User: The target is the bacterial acetolactate synthase small subunit: MSDIQKHFIQVVVENKFGVLSRVAGLFSARGFNIDSLSVAPGIDPTVSQMTIETQGDDHVVEQIVKQLNKLIDVIKVVDLSEFSFLCRETLLIRVNTARPGDREEAFRISEIFRARIVDSSPTTYTIEVTGDTEKIEAILNFLKPLGIKEIIRSGKIAIAREEQHGGHKPSKHSIEGEYSHHR

The starting minibinder is: SENLDKYTNLELMYMSYDRIMAYRANPEIYNPAKFEESKQILIDAIDEGGDLKETLRAIREILQ

Co-folded model of the target and the binder:
Amino acid sequence: MSDIQKHFIQVVVENKFGVLSRVAGLFSARGFNIDSLSVAPGIDPTVSQMTIETQGDDHVVEQIVKQLNKLIDVIKVVDLSEFSFLCRETLLIRVNTARPGDREEAFRISEIFRARIVDSSPTTYTIEVTGDTEKIEAILNFLKPLGIKEIIRSGKIAIAREEQHGGHKPSKHSIEGEYSHHR
Amino acid sequence: SENLDKYTNLELMYMSYDRIMAYRANPEIYNPAKFEESKQILIDAIDEGGDLKETLRAIREILQ
Repeated sequence: MSDIQKHFIQVVVENKFGVLSRVAGLFSARGFNIDSLSVAPGIDPTVSQMTIETQGDDHVVEQIVKQLNKLIDVIKVVDLSEFSFLCRETLLIRVNTARPGDREEAFRISEIFRARIVDSSPTTYTIEVTGDTEKIEAILNFLKPLGIKEIIRSGKIAIAREEQHGGHKPSKHSIEGEYSHHR
Repeated sequence: SENLDKYTNLELMYMSYDRIMAYRANPEIYNPAKFEESKQILIDAIDEGGDLKETLRAIREILQ
């Protein structure tokens, strides 16, 4: 049995009544973990892209993919973690800036992380940041000594990288649809 | 040079940040172009997922 790992499952669905509920219901009924979920229409507005961050060993992930492919409105299921991919999440973070030097420190941290101060009050800044998991974890650690008052997260989105020169990640446990990695 | 393999990425980010801010605080040697260059190197590495050991080495070289 392999180790439990994070996986990003991309699910392409038709925008039909109840499809989101059926996908979420599958996870709930089988006890599959959901750490993050995002859904939005694709280029064709009758089709939506879902990005589901989950945890599992190879057996669990194989079952997730298998069960998702059985749903009638599911067009394609891809475990993006088997491929080279980009992952991003946007956060809005309210931090305390009441103490002397706090506002300057929050500004410096925002600059280093290419974040934006999008709101302010006499004792707070609200900071918008977009990045991968490591960047987000880091900015939160840098901001923590100021005092984080609130965090709102979009959920993660992910997309496979363009493969122009021999990117090779063999498919392992996938009963995936038509998302193919380019060789 | 120092063996940086023992540090986490978060620790390397803090080490780079602290080095840049210490440089900024020293008016006798301060060069704005060096400060901006070192800062941009750290920004790019964080944003693009670059090699943070090499980032710290580059910052130290620029600011020495």

Reply: Every structure and effect on binding here is computed, a prediction model's judgment of the interface rather than a measurement.

User: What happens with tyrosine in place of the binder's Lys39?

Reply: The swap is predicted to be severely damaging, so the starting design remains the parent sequence. Lys39, on helix 2, lies against the target's Glu111 and Ile112 and forms a salt bridge with Glu111. The variant cannot be placed reliably, perhaps because that charge pair is gone.

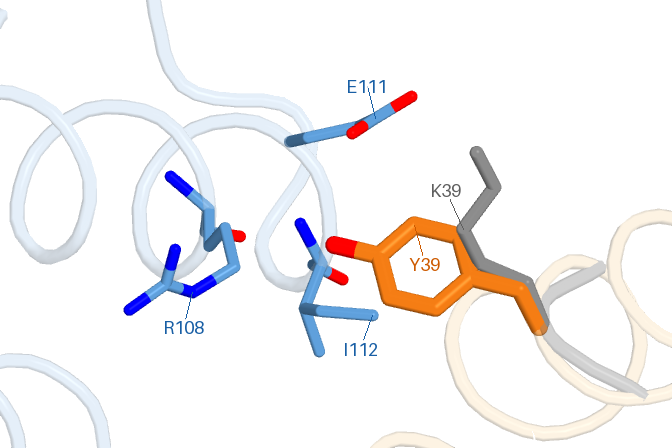
Tyrosine (orange) in place of Lys39 (gray), overlaid on the earlier pose, with target Arg108, Glu111 and Ile112 (blue). Only one of the repeated predictions is pictured each time, with dashes for its possible hydrogen bonds; the description keeps to bonds found in a majority of the models.

User: And tyrosine in place of Arg24, with methionine in place of Arg60?

Reply: Together they are predicted to be advantageous, and both enter the parent sequence. Arg24, on helix 1, holds its positive charge near the target's Arg108, which the uncharged tyrosine merely grazes. Binder position 60, on helix 3, makes no lasting target contact either way. Relief of repulsion is plausible, but this round cannot separate the swaps.

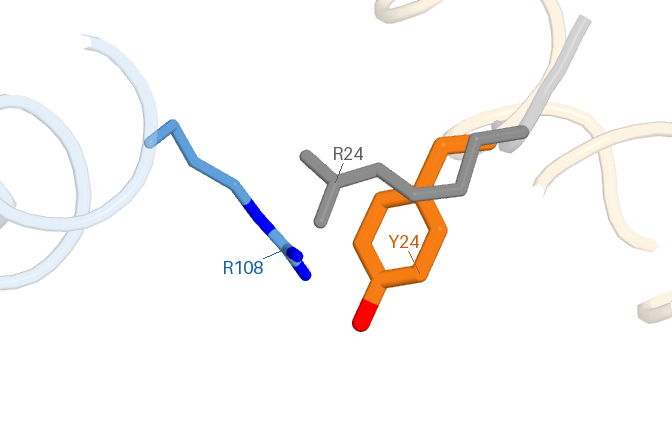
Tyrosine in place of Arg24, with target Arg108.

User: What about phenylalanine in place of Tyr24 and leucine in place of Ile43?

Reply: The pair is predicted to be strongly deleterious and is dropped. In the parent sequence, Tyr24 brushes target Arg108, while Ile43 on helix 2 nestles against target Glu111, Ile112 and Arg114. Both swaps are conservative, yet no dependable binding arrangement emerges, and neither can be blamed alone.

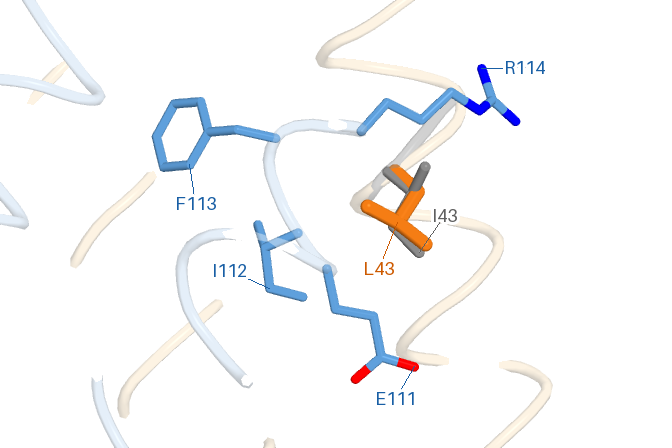
Leucine in place of Ile43, overlaid on the earlier pose, with target Glu111 through Arg114.

User: Proline in place of Lys39?

Reply: This is predicted to be very damaging, and lysine stays. Although near the like-charged target Arg108, Lys39 pairs with target Glu111. Proline removes the charge and may distort helix 2, either of which could explain the variant's uncertain placement.

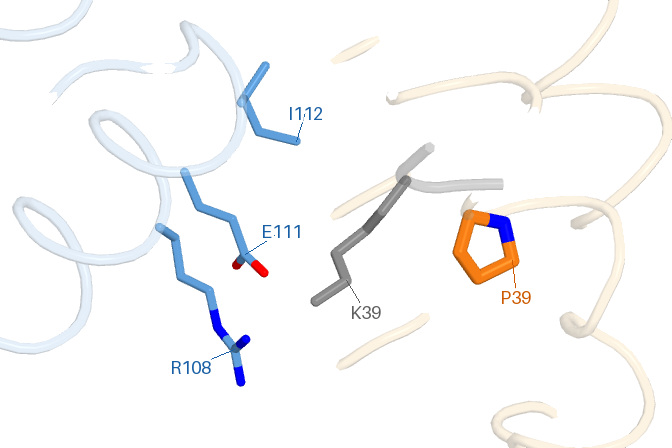
Proline in place of Lys39, overlaid on the earlier pose, with target Arg108, Glu111 and Ile112.

User: How does glutamate in place of Gln40 fare?

Reply: It is predicted to be beneficial and joins the parent sequence. On helix 2, glutamine only skims the target's Arg114, whereas glutamate forms a salt bridge with it. The bridge accompanies the gain but need not be its cause.

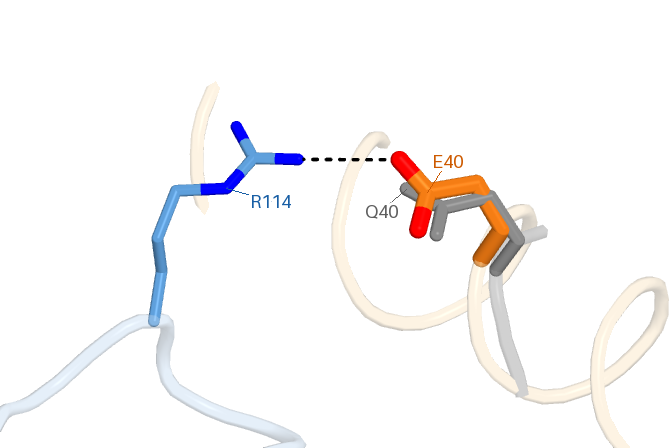
Glutamate in place of Gln40, with target Arg114.

User: Valine in place of Leu42?

Reply: A strongly deleterious effect is predicted, so leucine is kept. Leu42 reaches from helix 2 to the target's Ile112, and the variant has no trustworthy pose. Shorter and less suited to helices, valine may fail to maintain that hydrophobic contact.

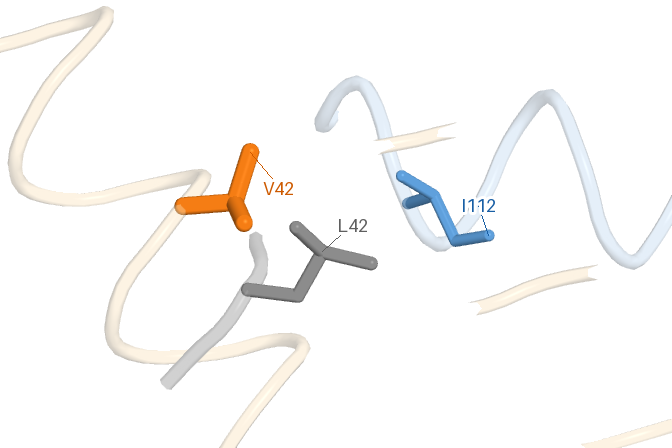
Valine in place of Leu42, with target Ile112.

User: And valine in place of Glu40?

Reply: The swap is predicted to be neutral, leaving the parent sequence unchanged. Valine gives up the salt bridge to target Arg114 and makes no persistent contact of its own, suggesting that this bridge is dispensable.

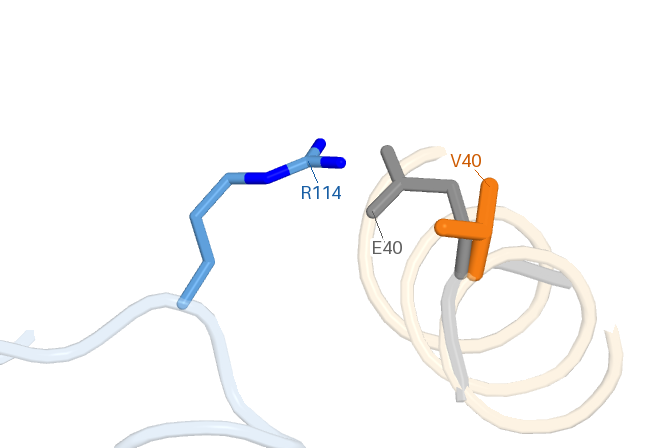
Valine in place of Glu40, with target Arg114.

User: What of tryptophan in place of Tyr24, plus phenylalanine in place of Lys39?

Reply: This round is predicted to be severely damaging, and neither swap is kept. Tyr24 hydrogen-bonds to target Arg108 in the current parent sequence, and Lys39 pairs with target Glu111. The variant cannot be positioned with confidence. That fits the earlier losses of lysine, though tryptophan may contribute.

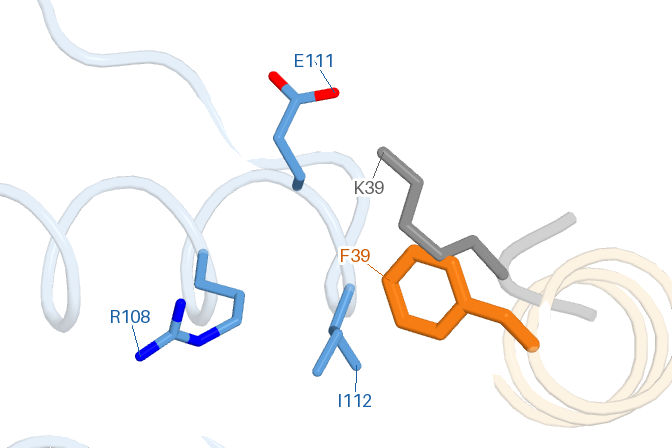
Phenylalanine in place of Lys39, with target Arg108, Glu111 and Ile112.

User: Phenylalanine in place of Leu10?

Reply: It is predicted to be deleterious, so leucine remains. From helix 1, both side chains touch the target's Ala138, Asn141 and Phe142, but the binder's Met13 loses contact with target Phe113. The larger ring may disturb the neighbouring packing.

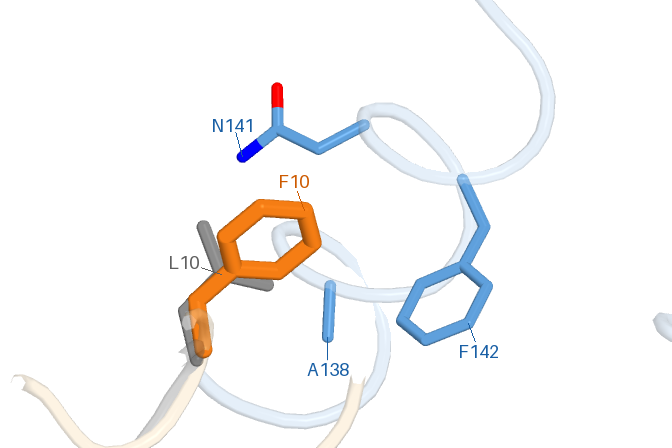
Phenylalanine in place of Leu10, with target Ala138, Asn141 and Phe142.

User: Proline in place of Leu10, together with phenylalanine in place of Tyr14?

Reply: The combination is predicted to be damaging and is set aside. Proline keeps target Ala138 but trades Asn141 and Phe142 for Glu134 and Glu137. Phenylalanine still meets target Phe142 but, lacking the hydroxyl, loses Tyr14's hydrogen bond to the target backbone at Asn141. Binder Met13 also parts from target Phe113 and Ala138, and binder Glu40 loses its bridge. Each swap's share is unknown.

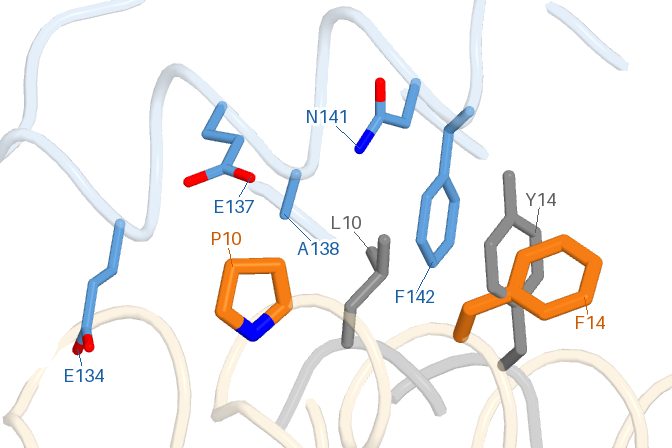
Proline in place of Leu10 and phenylalanine in place of Tyr14, with target Glu134, Glu137, Ala138, Asn141 and Phe142.

User: How about tryptophan in place of Met13?

Reply: That is predicted to be highly deleterious, and methionine stays. Met13, on helix 1, fits among the target's Phe113, Glu134, Ala138 and Phe142. No reliable complex emerges with tryptophan, whose rigid bulk may not fit where a flexible chain does.

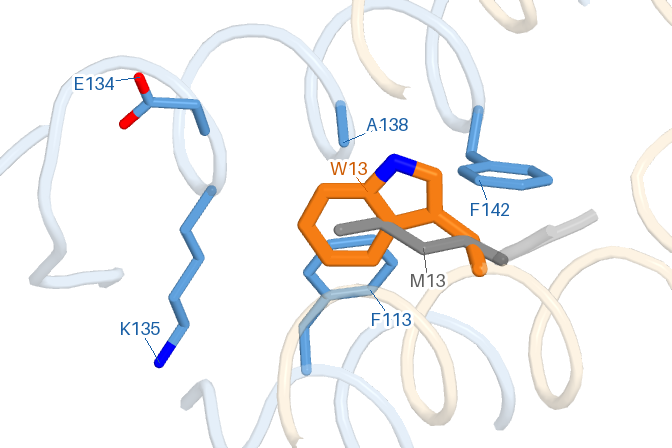
Tryptophan in place of Met13, with target Phe113, Glu134, Ala138 and Phe142.

User: Glutamate in place of Tyr24?

Reply: This swap is predicted to be advantageous and is carried into the parent sequence. Tyrosine's hydrogen bond to target Arg108 gives way to a glancing contact, and binder Glu40 loses its bridge to target Arg114. These contacts do not explain the gain, though longer-range attraction to Arg108 might.

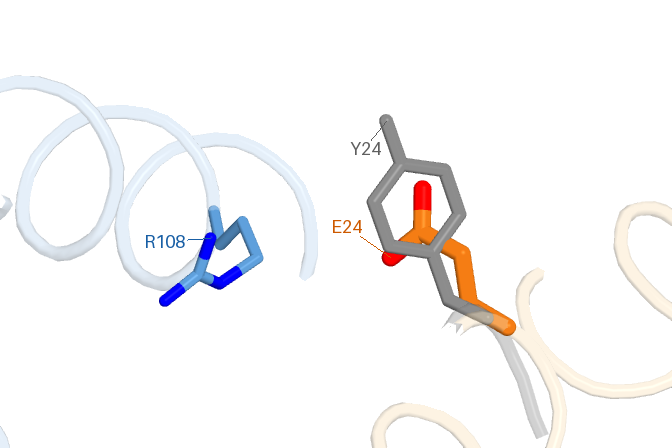
Glutamate in place of Tyr24, with target Arg108.

User: Tryptophan in place of Asp47?

Reply: The effect is predicted to be severely damaging, so aspartate is retained. Asp47, on helix 2, forms salt bridges with the target's Arg114 and Lys135. Tryptophan still leans on Arg114 but forfeits both bridges, probably the main cost. Binder Met13 also loses target Glu134, and binder Lys39 loses target Ile112.

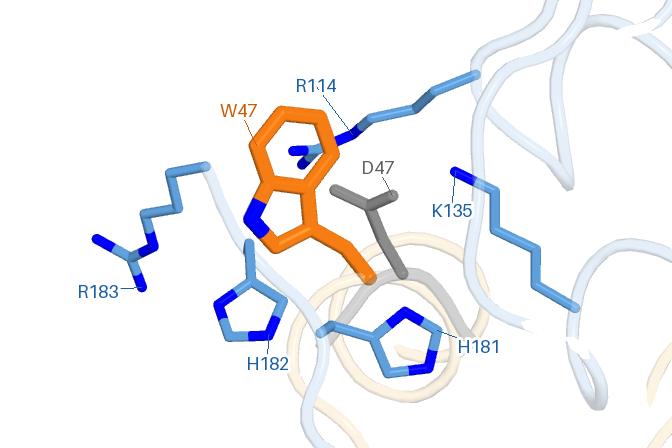
Tryptophan in place of Asp47, with target Arg114, Lys135 and His181 through Arg183.

User: What does asparagine in place of Asp44 do?

Reply: It is predicted to be tolerated, with no clear gain, so the parent sequence stands. The salt bridge from this helix 2 position to target Arg114 becomes a hydrogen bond, and binder Met13 loses target Phe113. Binder Glu40 regains its bridge to Arg114, which may compensate.

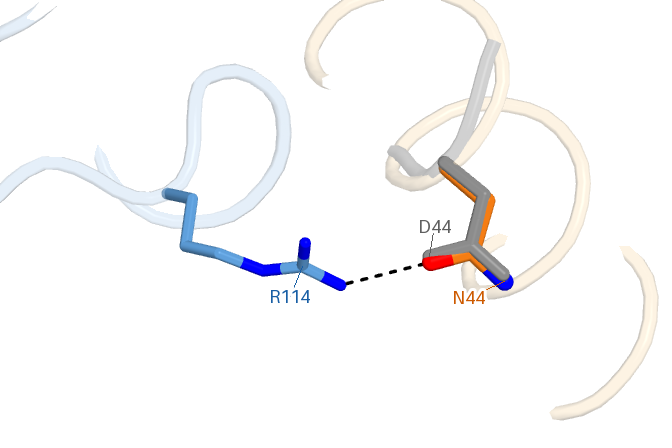
Asparagine in place of Asp44, with target Arg114.

User: Tyrosine in place of Asp47?

Reply: Tyrosine is predicted to be strongly deleterious and is not adopted. The variant's pose is too uncertain to read, but as with tryptophan, an uncharged ring presumably cannot replace the bridges to target Arg114 and Lys135.

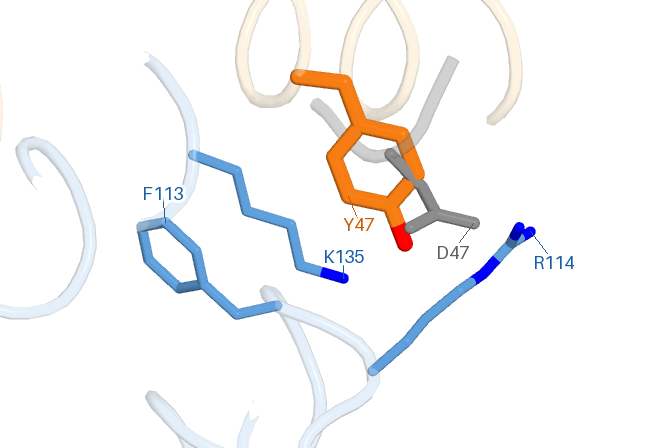
Tyrosine in place of Asp47, with target Phe113, Arg114 and Lys135.

User: Lysine in place of Met13?

Reply: A very damaging result is predicted, so methionine remains. The variant finds no convincing placement. Lysine is flexible like methionine, but burying its charge between the target's Phe113 and Phe142 is probably costly.

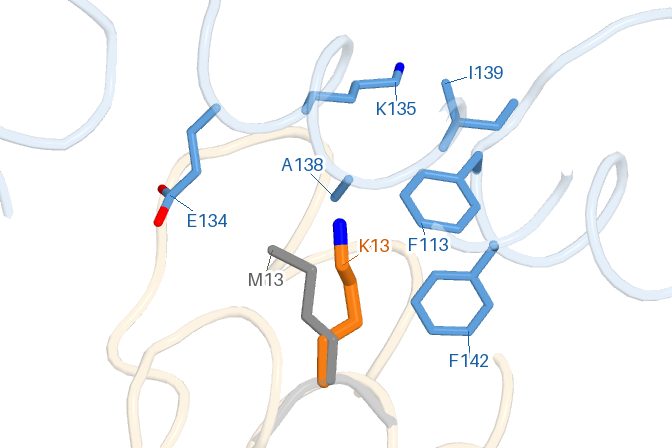
Lysine in place of Met13, overlaid on the earlier pose, with target Phe113, Glu134, Ala138 and Phe142.

User: And tyrosine in place of Lys39 on the current parent sequence?

Reply: It is again predicted to be severely damaging, and lysine stays. Tyrosine keeps the packing against target Glu111 and Ile112, but a hydrogen bond replaces the salt bridge to Glu111, and binder Met13 loses target Glu134. Binder Glu24 gains a bridge to target Arg108, and binder Glu36 no longer sits near the like-charged Glu111. Neither rescues the design, suggesting that lysine's charge matters.

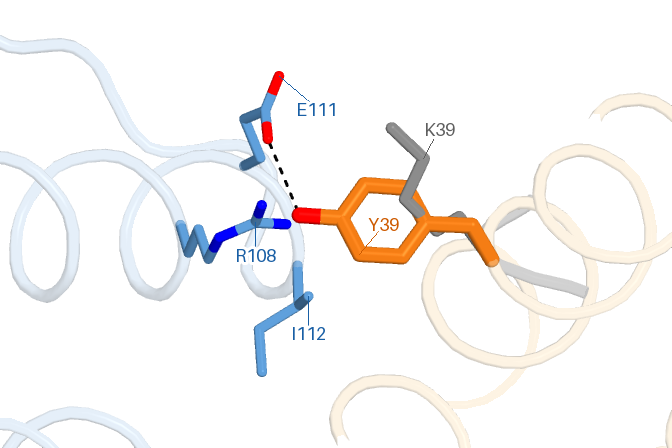
Tyrosine in place of Lys39, with target Arg108, Glu111 and Ile112.

User: Which design comes out best, and what does this target want?

Reply: The best has glutamate in place of both Arg24 and Gln40, and methionine in place of Arg60. Together these are predicted to be highly beneficial relative to the start, with a confidently modelled interface: SENLDKYTNLELMYMSYDRIMAYEANPEIYNPAKFEESKEILIDAIDEGGDLKETLRAIMEILQ

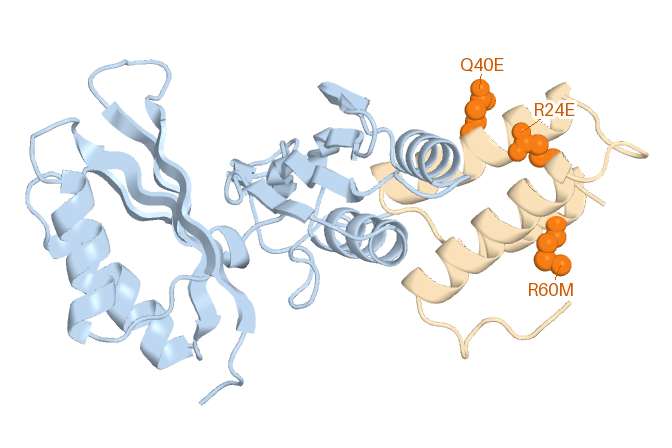
The final complex, with the target pale blue, the binder pale orange and side chains that differ from the start as orange spheres.

The predictions favor a hydrophobic centre bordered by complementary charges. On binder helix 1, they prefer Leu10 and a flexible, nonpolar Met13 against the target surface around Ala138 and Phe142. Binder Asn9, Tyr14 and Tyr17 add hydrogen bonds, though none is tested alone. On helix 2, Leu42, Ile43 and Ile46 cover target Ile112 and Phe113, with leucine preferred over valine at 42.

At the edges, the predictions favor a positive Lys39 facing target Glu111, a negative Asp47 between target Arg114 and Lys135, and glutamate at binder position 24 near target Arg108. Binder positions 40 and 44 each tolerate an uncharged replacement. The predictions argue against aromatic rings at binder positions 10, 13, 39 and 47, lysine at 13, and proline in the contacting helices.